# Nanobody design against a Lachnospiraceae polyribonucleotide nucleotidyltransferase

The target is polyribonucleotide nucleotidyltransferase from Lachnospiraceae.

Target sequence, possibly a single domain: MMDKAVEYIKTIVTDYQEGQIFQGIVVSIKEFGAFIEFAPGKEGMVHISKIARERINRVEDVLTLGDKVTVVCLGKDKMGRMSFSMKDVAQK

Starting nanobody, numbered sequentially along the chain: DVQLVESGGGLVQPGGSLRLSCAASESDIANAFMAWYRQGPGEQRELVAVIKRGDRTNYADSVKGRFTISRDNAKNMVYLLMSNLRPEDTAVYYCNRFLSLPWGQGTQVTVSS

Predicted complex (target, then binder):
């Protein structure tokens, strides 16, 4: 009983894993990329090189605040932030 | 499988206009990100315009104010209305689902005096 409760809590608070796919909302746009809220109070970043397969000059060429996007988790970056890709998952 | 077919290209004088069309056979195009890309002579393919969920749109800076992407969900069509065309807009234009791999044949747009 206690072991199941601890395992359940770990499952709930488990860090998101590489390969997980989320629907998220663009909440901030910077020259280097965009920040995506994928769960309440949780953000990750999609780097400009990961927005589209073809080169884009600016994040604003593709994204606007409030856009709903699909992202796949690439893991955490050097700063410990969730890193995402849009180019490696279908945008439906 | 869905095949996207581009059409509407041609030879046009600078300052002219063209409307490109992209036909799809799937009814779910309304919710998909759809994009126009172009590849000029000796250049890499570049994104031109994107239409996203809720018909939200964005444009490459080089075409903003001159090009308009739109779609007609009833006809399962995506369009690119190009106005005030310049010689540097000369390219093969491709329609695709955003990030989809198979490219169509494209449609040639040539802007020449």
């Amino acid at each position: 009983m206690m072991d199941k409760a601890v395992e359940y809590i770990k499952t709930i608070v488990t860090d998101y894993q590489e390969g997980q796919i989320f629907q998220g909302i663009v909440v901030s746009i910077k020259e280097f990329g965009a920040f995506i809220e994928f769960a309440p109070g949780k953000e990750g970043m999609v780097h400009i090189s990961k927005i589209a397969r073809e080169r884009i000059n600016r994040v604003e060429d593709v994204l606007t605040l409030g856009d709903k996007v699909t992202v796949v988790c690439l893991g955490k970056d050097k700063m410990g932030r969730m890193s995402f890709s849009m180019k490696d998952v279908a945008q439906k | 499988d869905v095949q996207l077919v581009e059409s509407g290209g041609g030879l046009v004088q600078p300052g002219g206009s063209l409307r490109l069309s992209c036909a799809a056979s799937e009814s779910d195009i309304a919710n998909a990100f759809m994009a126009w890309y172009r590849q000029g002579p000796g250049e890499q393919r570049e994104l031109v315009a994107v239409i996203k969920r809720g018909d939200r749109t964005n444009y490459a800076d080089s075409v903003k104010g001159r090009f308009t992407i739109s779609r007609d969900n009833a006809k399962n069509m995506v369009y690119l209305l190009m106005s005030n065309l310049r010689p540097e807009d000369t390219a093969v234009y491709y329609c695709n689902r955003f990030l989809s791999l198979p490219w169509g044949q494209g449609t040639q747009v040539t802007v020449s005096s």

Every structure and every effect on binding described here is predicted by computation, not measured.

## Trial 1: F33Y

F33Y, in the binder's CDR1, scores far below the starting design. F33 rests against target V69 and Q91, and its backbone hydrogen-bonds to that of Q91. Tyrosine adds only a hydroxyl, yet the binder no longer has a reliable placement. The hydroxyl may be hard to accommodate beside the nonpolar V69.

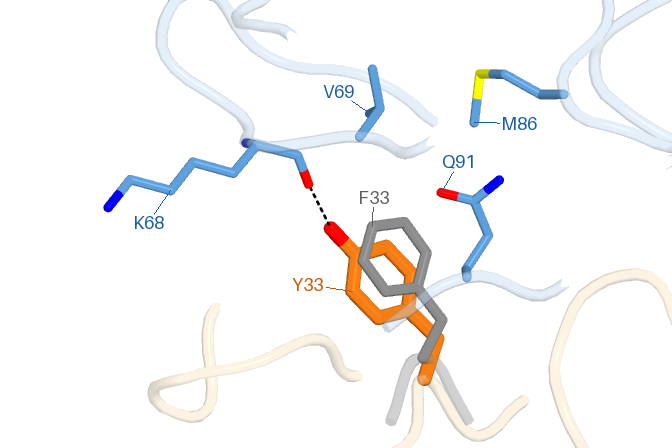
F33Y near target V69 and Q91, with the old side chain in gray, the new one in orange and target residues in blue. In every panel, a dashed line is a polar contact in that particular model; the text counts only contacts that most of the models share.

## Trial 2: F33S

The predicted effect of F33S is neutral, and the starting design stays. Serine has no lasting contact with the target. Binder N58 also loses its contacts with target L63, and binder F98 leaves target Q91. In exchange, target R55 gains a backbone hydrogen bond with binder R45, plus packing and a salt bridge with binder E46. These framework gains may offset the losses.

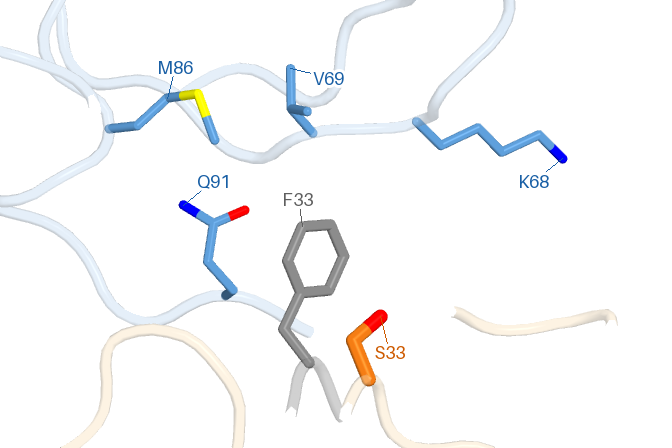
F33S with target K68, V69, M86 and Q91.

## Trial 3: F98V

With F98V in CDR3, the modelled interface deteriorates sharply. The original ring lies against target V62 and Q91, whereas the variant gives no trustworthy complex. Valine is still hydrophobic but much shorter, which suggests that reach and surface area matter here.

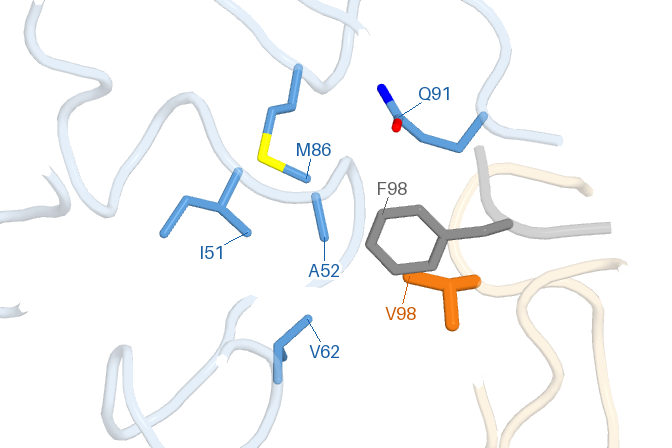
F98V beside target I51, A52, V62 and Q91.

## Trial 4: K52S, R53D and F98Y

A binder carrying K52S and R53D in CDR2 and F98Y in CDR3 is predicted to bind much worse. Originally, binder K52 forms a salt bridge with target D67 and a hydrogen bond to the target V62 backbone. Binder R53 bonds to the backbone of target K92, and binder F98 touches V62 and Q91. The variant's position is uncertain. Losing positive charge near D67 is a plausible cost, but the three changes cannot be separated.

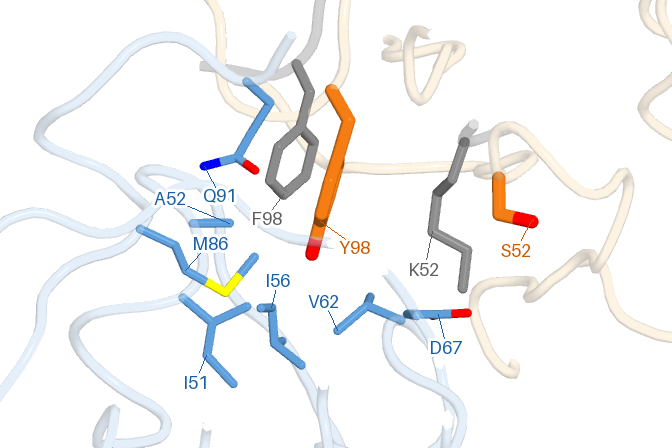
F98Y and K52S with target residues including V62, D67 and Q91.

## Trial 5: F33K

F33K has a strongly negative predicted effect. A flexible, charged chain replaces the ring that meets target V69 and Q91, and no dependable binding arrangement emerges. Partly burying a charge against valine would be costly, which may account for the result.

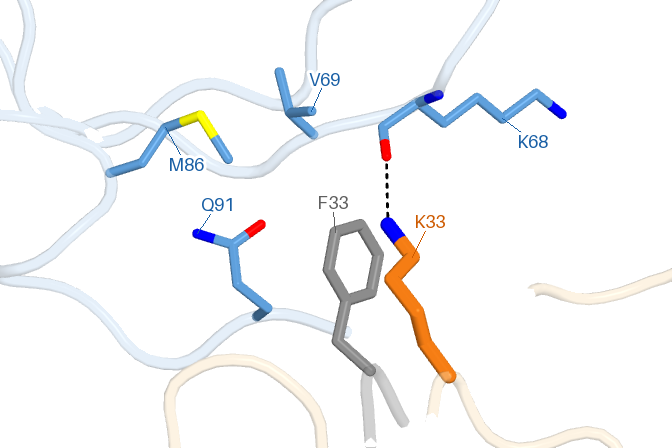
F33K next to target K68, V69, M86 and Q91.

## Trial 6: F33R

The F33R variant scores far below the best design so far, still the starting sequence. It cannot be placed with confidence, so nothing shows arginine's flat guanidinium group taking over the ring's contacts with target V69 and Q91. As with lysine, a positive charge seems poorly suited to this spot.

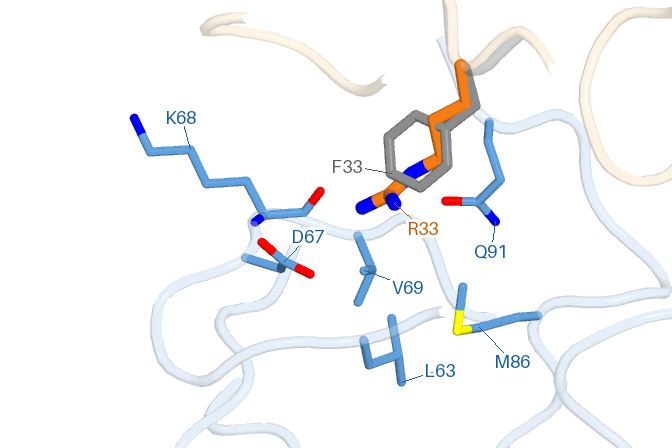
F33R overlaid on the earlier design's pose, with target L63, D67, V69 and Q91.

## Trial 7: F33E

The modelled interface deteriorates greatly with F33E. Glutamate puts a carboxylate where the ring meets target V69 and Q91, and the complex becomes ill defined. Since both signs of charge fare badly, the cost of stripping water from a charged group is a likelier explanation than one particular repulsion.

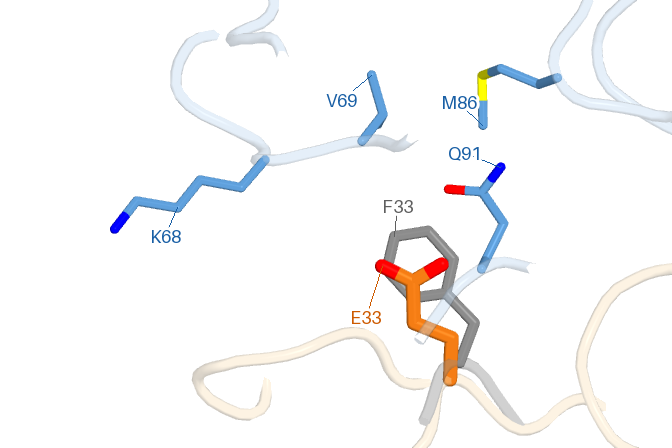
F33E superimposed on the earlier pose, near target V69, M86 and Q91.

## Trial 8: F33L, R56K and Y59G

Together, F33L, R56K and Y59G have a large negative predicted effect. Besides altering the residue facing target V69 and Q91, they reach into CDR2. There, binder R56 pairs with target D67 and bonds to the target L65 backbone, while binder Y59 only grazes target E60 and D61. Lysine keeps the charge with different hydrogen-bonding geometry, and glycine may loosen the backbone. No credible structure results, and no single change can be blamed.

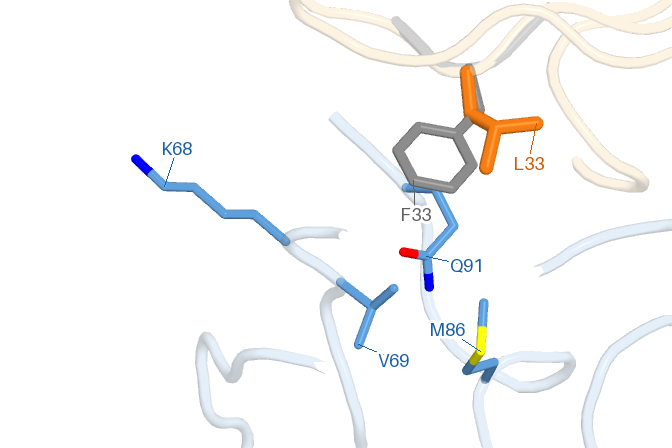
F33L laid onto the earlier pose, with target V69, M86 and Q91.

## Trial 9: F98S

With F98S, the nanobody is predicted to bind far worse. Small, polar serine offers little to replace the ring's packing against target V62 and Q91, and the binder finds no convincing position. Alongside F98V, this points to a need for a large nonpolar side chain.

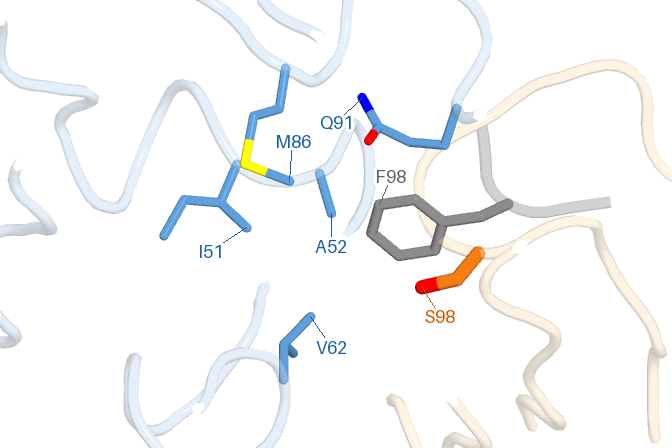
F98S with target I51, A52, V62 and Q91.

## Trial 10: N58W

N58W, in CDR2, scores far below the best design so far. The asparagine hydrogen-bonds to target T64 and the backbones of target E60 and L63, while fitting against target D61, V62 and L63. The tryptophan variant has no reliable geometry. Its bulky ring probably cannot reproduce what a compact amide does as both hydrogen-bond donor and acceptor.

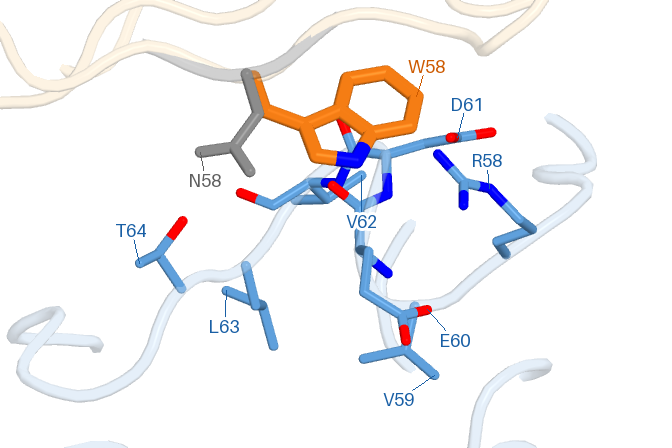
N58W overlaid on the earlier pose, alongside target residues R58 through T64.

## Trial 11: K52N, R97E and F98N

Under K52N, R97E and F98N, the modelled interface deteriorates severely. The binder gives up the charge that pairs with target D67 and the ring that meets target V62 and Q91. Binder R97, in CDR3, has no persistent target contact to lose. The new contacts cannot be read with confidence. The result agrees with the other F98 replacements, although any of these changes may contribute.

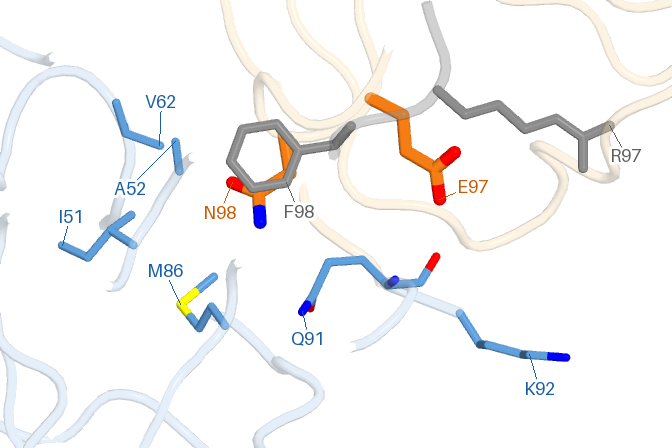
F98N and R97E near target V62, M86, Q91 and K92.

## Trial 12: K52Y

The predicted effect of K52Y is strongly negative. Lysine lies along target D67, forms a salt bridge with it and donates a hydrogen bond to the target V62 backbone. With tyrosine, the binder's placement is unresolved. This change isolates position 52 and suggests that its slender, positively charged side chain matters.

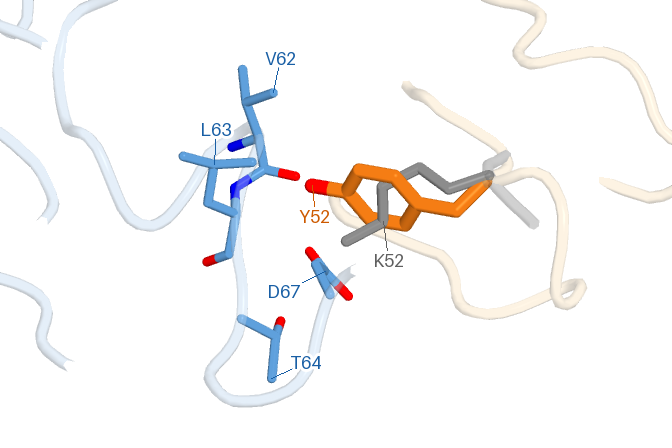
K52Y set onto the earlier pose, with target V62, L63, T64 and D67.

## Trial 13: F33I

The F33I binder is predicted to bind much worse than the starting design. No dependable complex shows isoleucine inheriting the contacts with target V69 and Q91. Hydrophobicity alone seems insufficient: a side chain branched close to the backbone may fit badly where either a flat ring or a small serine is tolerated.

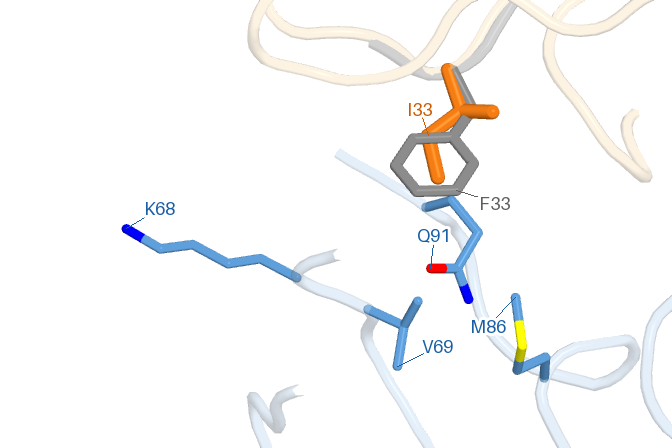
F33I superimposed on the earlier pose, beside target V69, M86 and Q91.

## Trial 14: T57I

T57I, in CDR2, scores above the starting design and is carried forward. Neither threonine nor isoleucine keeps a contact with the target, so the contacts do not explain the gain. An indirect effect on the flanking binder residues R56 and N58 is possible.

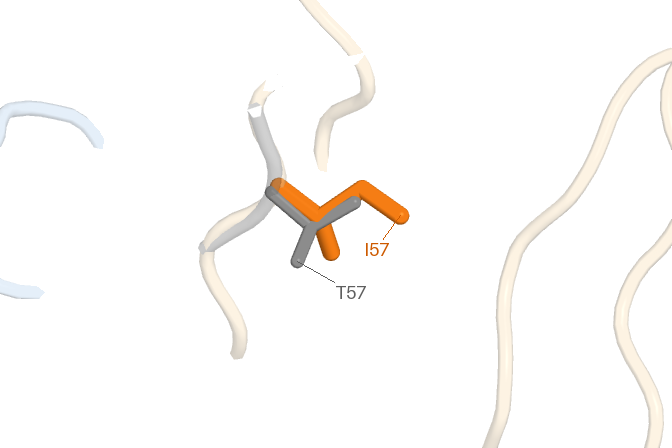
T57I, with no target residue near enough to be drawn.

## Trial 15: L99N

When L99N is added in CDR3 of the T57I design, the modelled interface improves greatly, and the change is kept. In the T57I design, leucine lies against target K87, D88, V89 and A90. Asparagine instead hydrogen-bonds to the backbones of target I51, R53 and M86 and nestles against target A52, R53 and K87. Elsewhere, binder L47 gains a backbone hydrogen bond with target R55. The likely lesson is that this site offers backbone polar groups that an amide can satisfy and a hydrocarbon of similar size cannot.

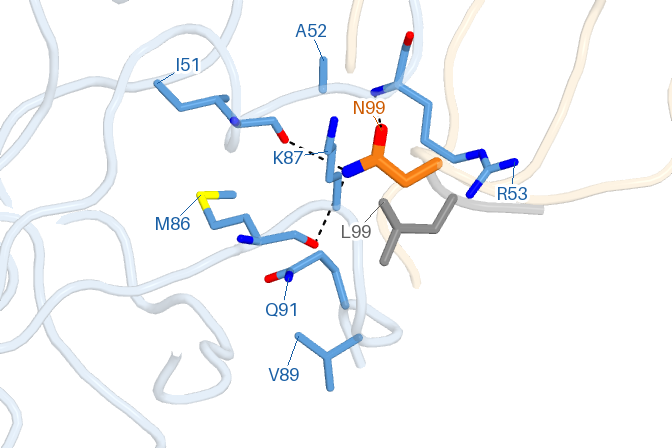
L99N among target I51, A52, R53, M86 and K87.

## Trial 16: A32D

A32D, in CDR1, scores about level with the best design so far, which carries T57I and L99N. Alanine only brushes target Q91, and aspartate is similarly marginal against Q91 and K92. Binder R97 also comes close to the like-charged target K92. The new carboxylate forms no salt bridge here, and the change is not kept.

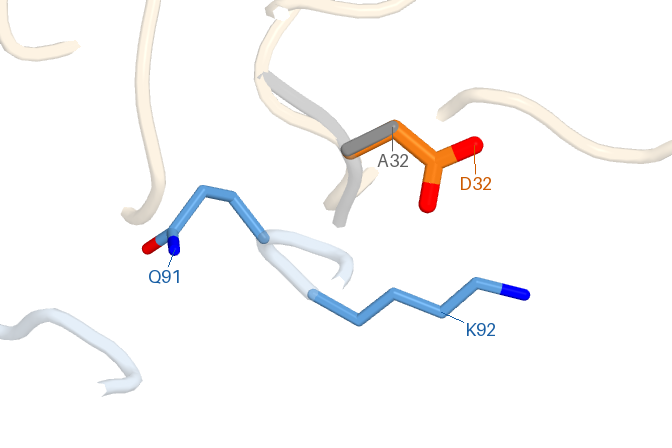
A32D beside target Q91 and K92.

## Trial 17: N31D, A32D and L101G

The combination of N31D, A32D and L101G leaves predicted binding about the same and is not carried forward. In CDR1, binder positions 31 and 32 only skim the target's Q91–K92 end, both before and after. In CDR3, glycine gives up the faint contact of binder L101 with target R53. These positions seem peripheral in this design, which would explain their tolerance.

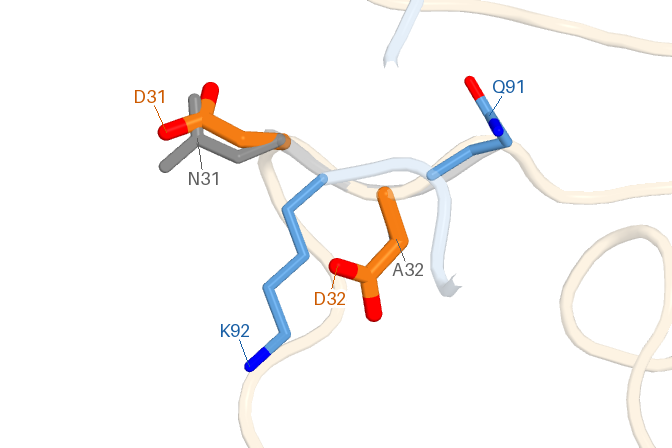
A32D and N31D with target Q91 and K92.

## Trial 18: A32D, F33W and R53S

With A32D, F33W and R53S, the nanobody is predicted to bind better than the best design so far, and all three are kept. In the preceding design, binder F33 contacts only target Q91. Tryptophan preserves that packing and the backbone hydrogen bond while extending to target L63, V69, M86 and K92. Binder D32 now forms a salt bridge with K92.

Binder S53 retains arginine's hydrogen bond to the K92 backbone, but loses its packing there and its bond to the target K68 backbone. Packing also disappears between binder V50 and target V62, binder R56 and target D67, and binder N58 and target L63. The broader ring and new salt bridge plausibly outweigh these losses. A32D alone is neutral and the other two changes are not isolated, so the credit belongs to the combination.

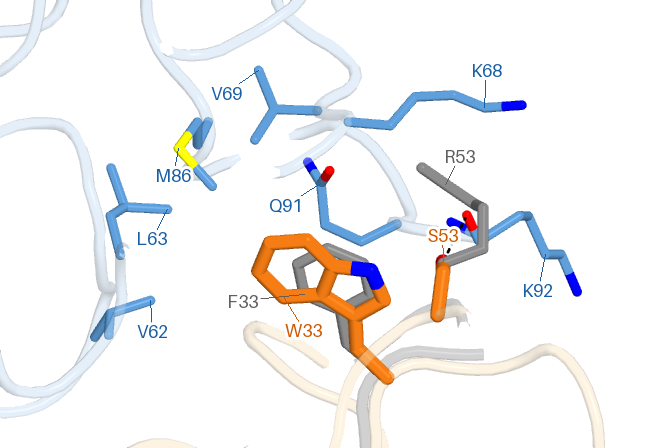
F33W and R53S with target L63, K68, V69, M86, Q91 and K92.

## The final design

The best design overall carries A32D, F33W, R53S, T57I and L99N. It scores far above the start, and its interface is predicted with confidence.

Final sequence: DVQLVESGGGLVQPGGSLRLSCAASESDIANDWMAWYRQGPGEQRELVAVIKSGDRINYADSVKGRFTISRDNAKNMVYLLMSNLRPEDTAVYYCNRFNSLPWGQGTQVTVSS

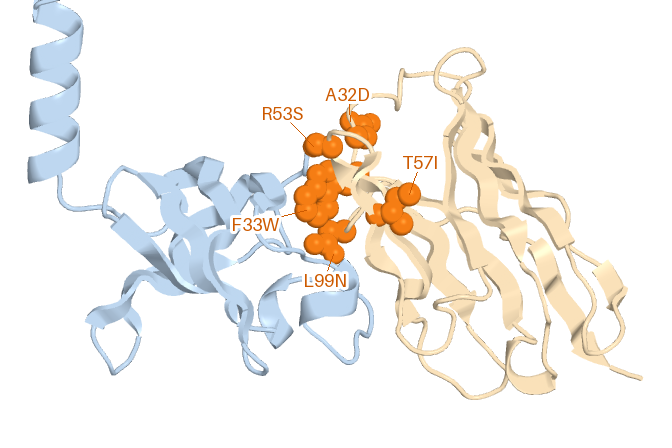
The whole final complex, with the target in pale blue, the binder in pale orange and the side chains that differ from the start as orange spheres.

## What this target wants from a binder

The predictions favor aromatic side chains over the target's nonpolar patches. Binder F98 covers target I51, A52 and V62, while binder W33 spreads across target L63, V69 and M86 and reaches Q91 and K92. Tryptophan is supported only in the company of binder D32 and S53, which both engage K92.

Around these rings, the predictions favor compact amides that bond to the target's backbone: binder N58 at target E60, and binder N99 at target I51, R53 and M86. Asparagine at 99 gives the largest predicted gain. Isoleucine at binder position 57 also helps, without an evident contact.

Complementary charges complete the modelled interface. Binder K52 and R56 pair with target D67. In the framework, which these trials leave untested, binder R45 pairs with target E54 and binder D61 with target R58, while binder Y37 and W103 lie against E54.

The predictions disfavor shrinking binder F98 to valine or serine, replacing K52 with tyrosine, or putting tryptophan at 58. At position 33, serine is tolerated, but charged residues, tyrosine and isoleucine all score far below phenylalanine, so chemical resemblance alone is a poor guide there.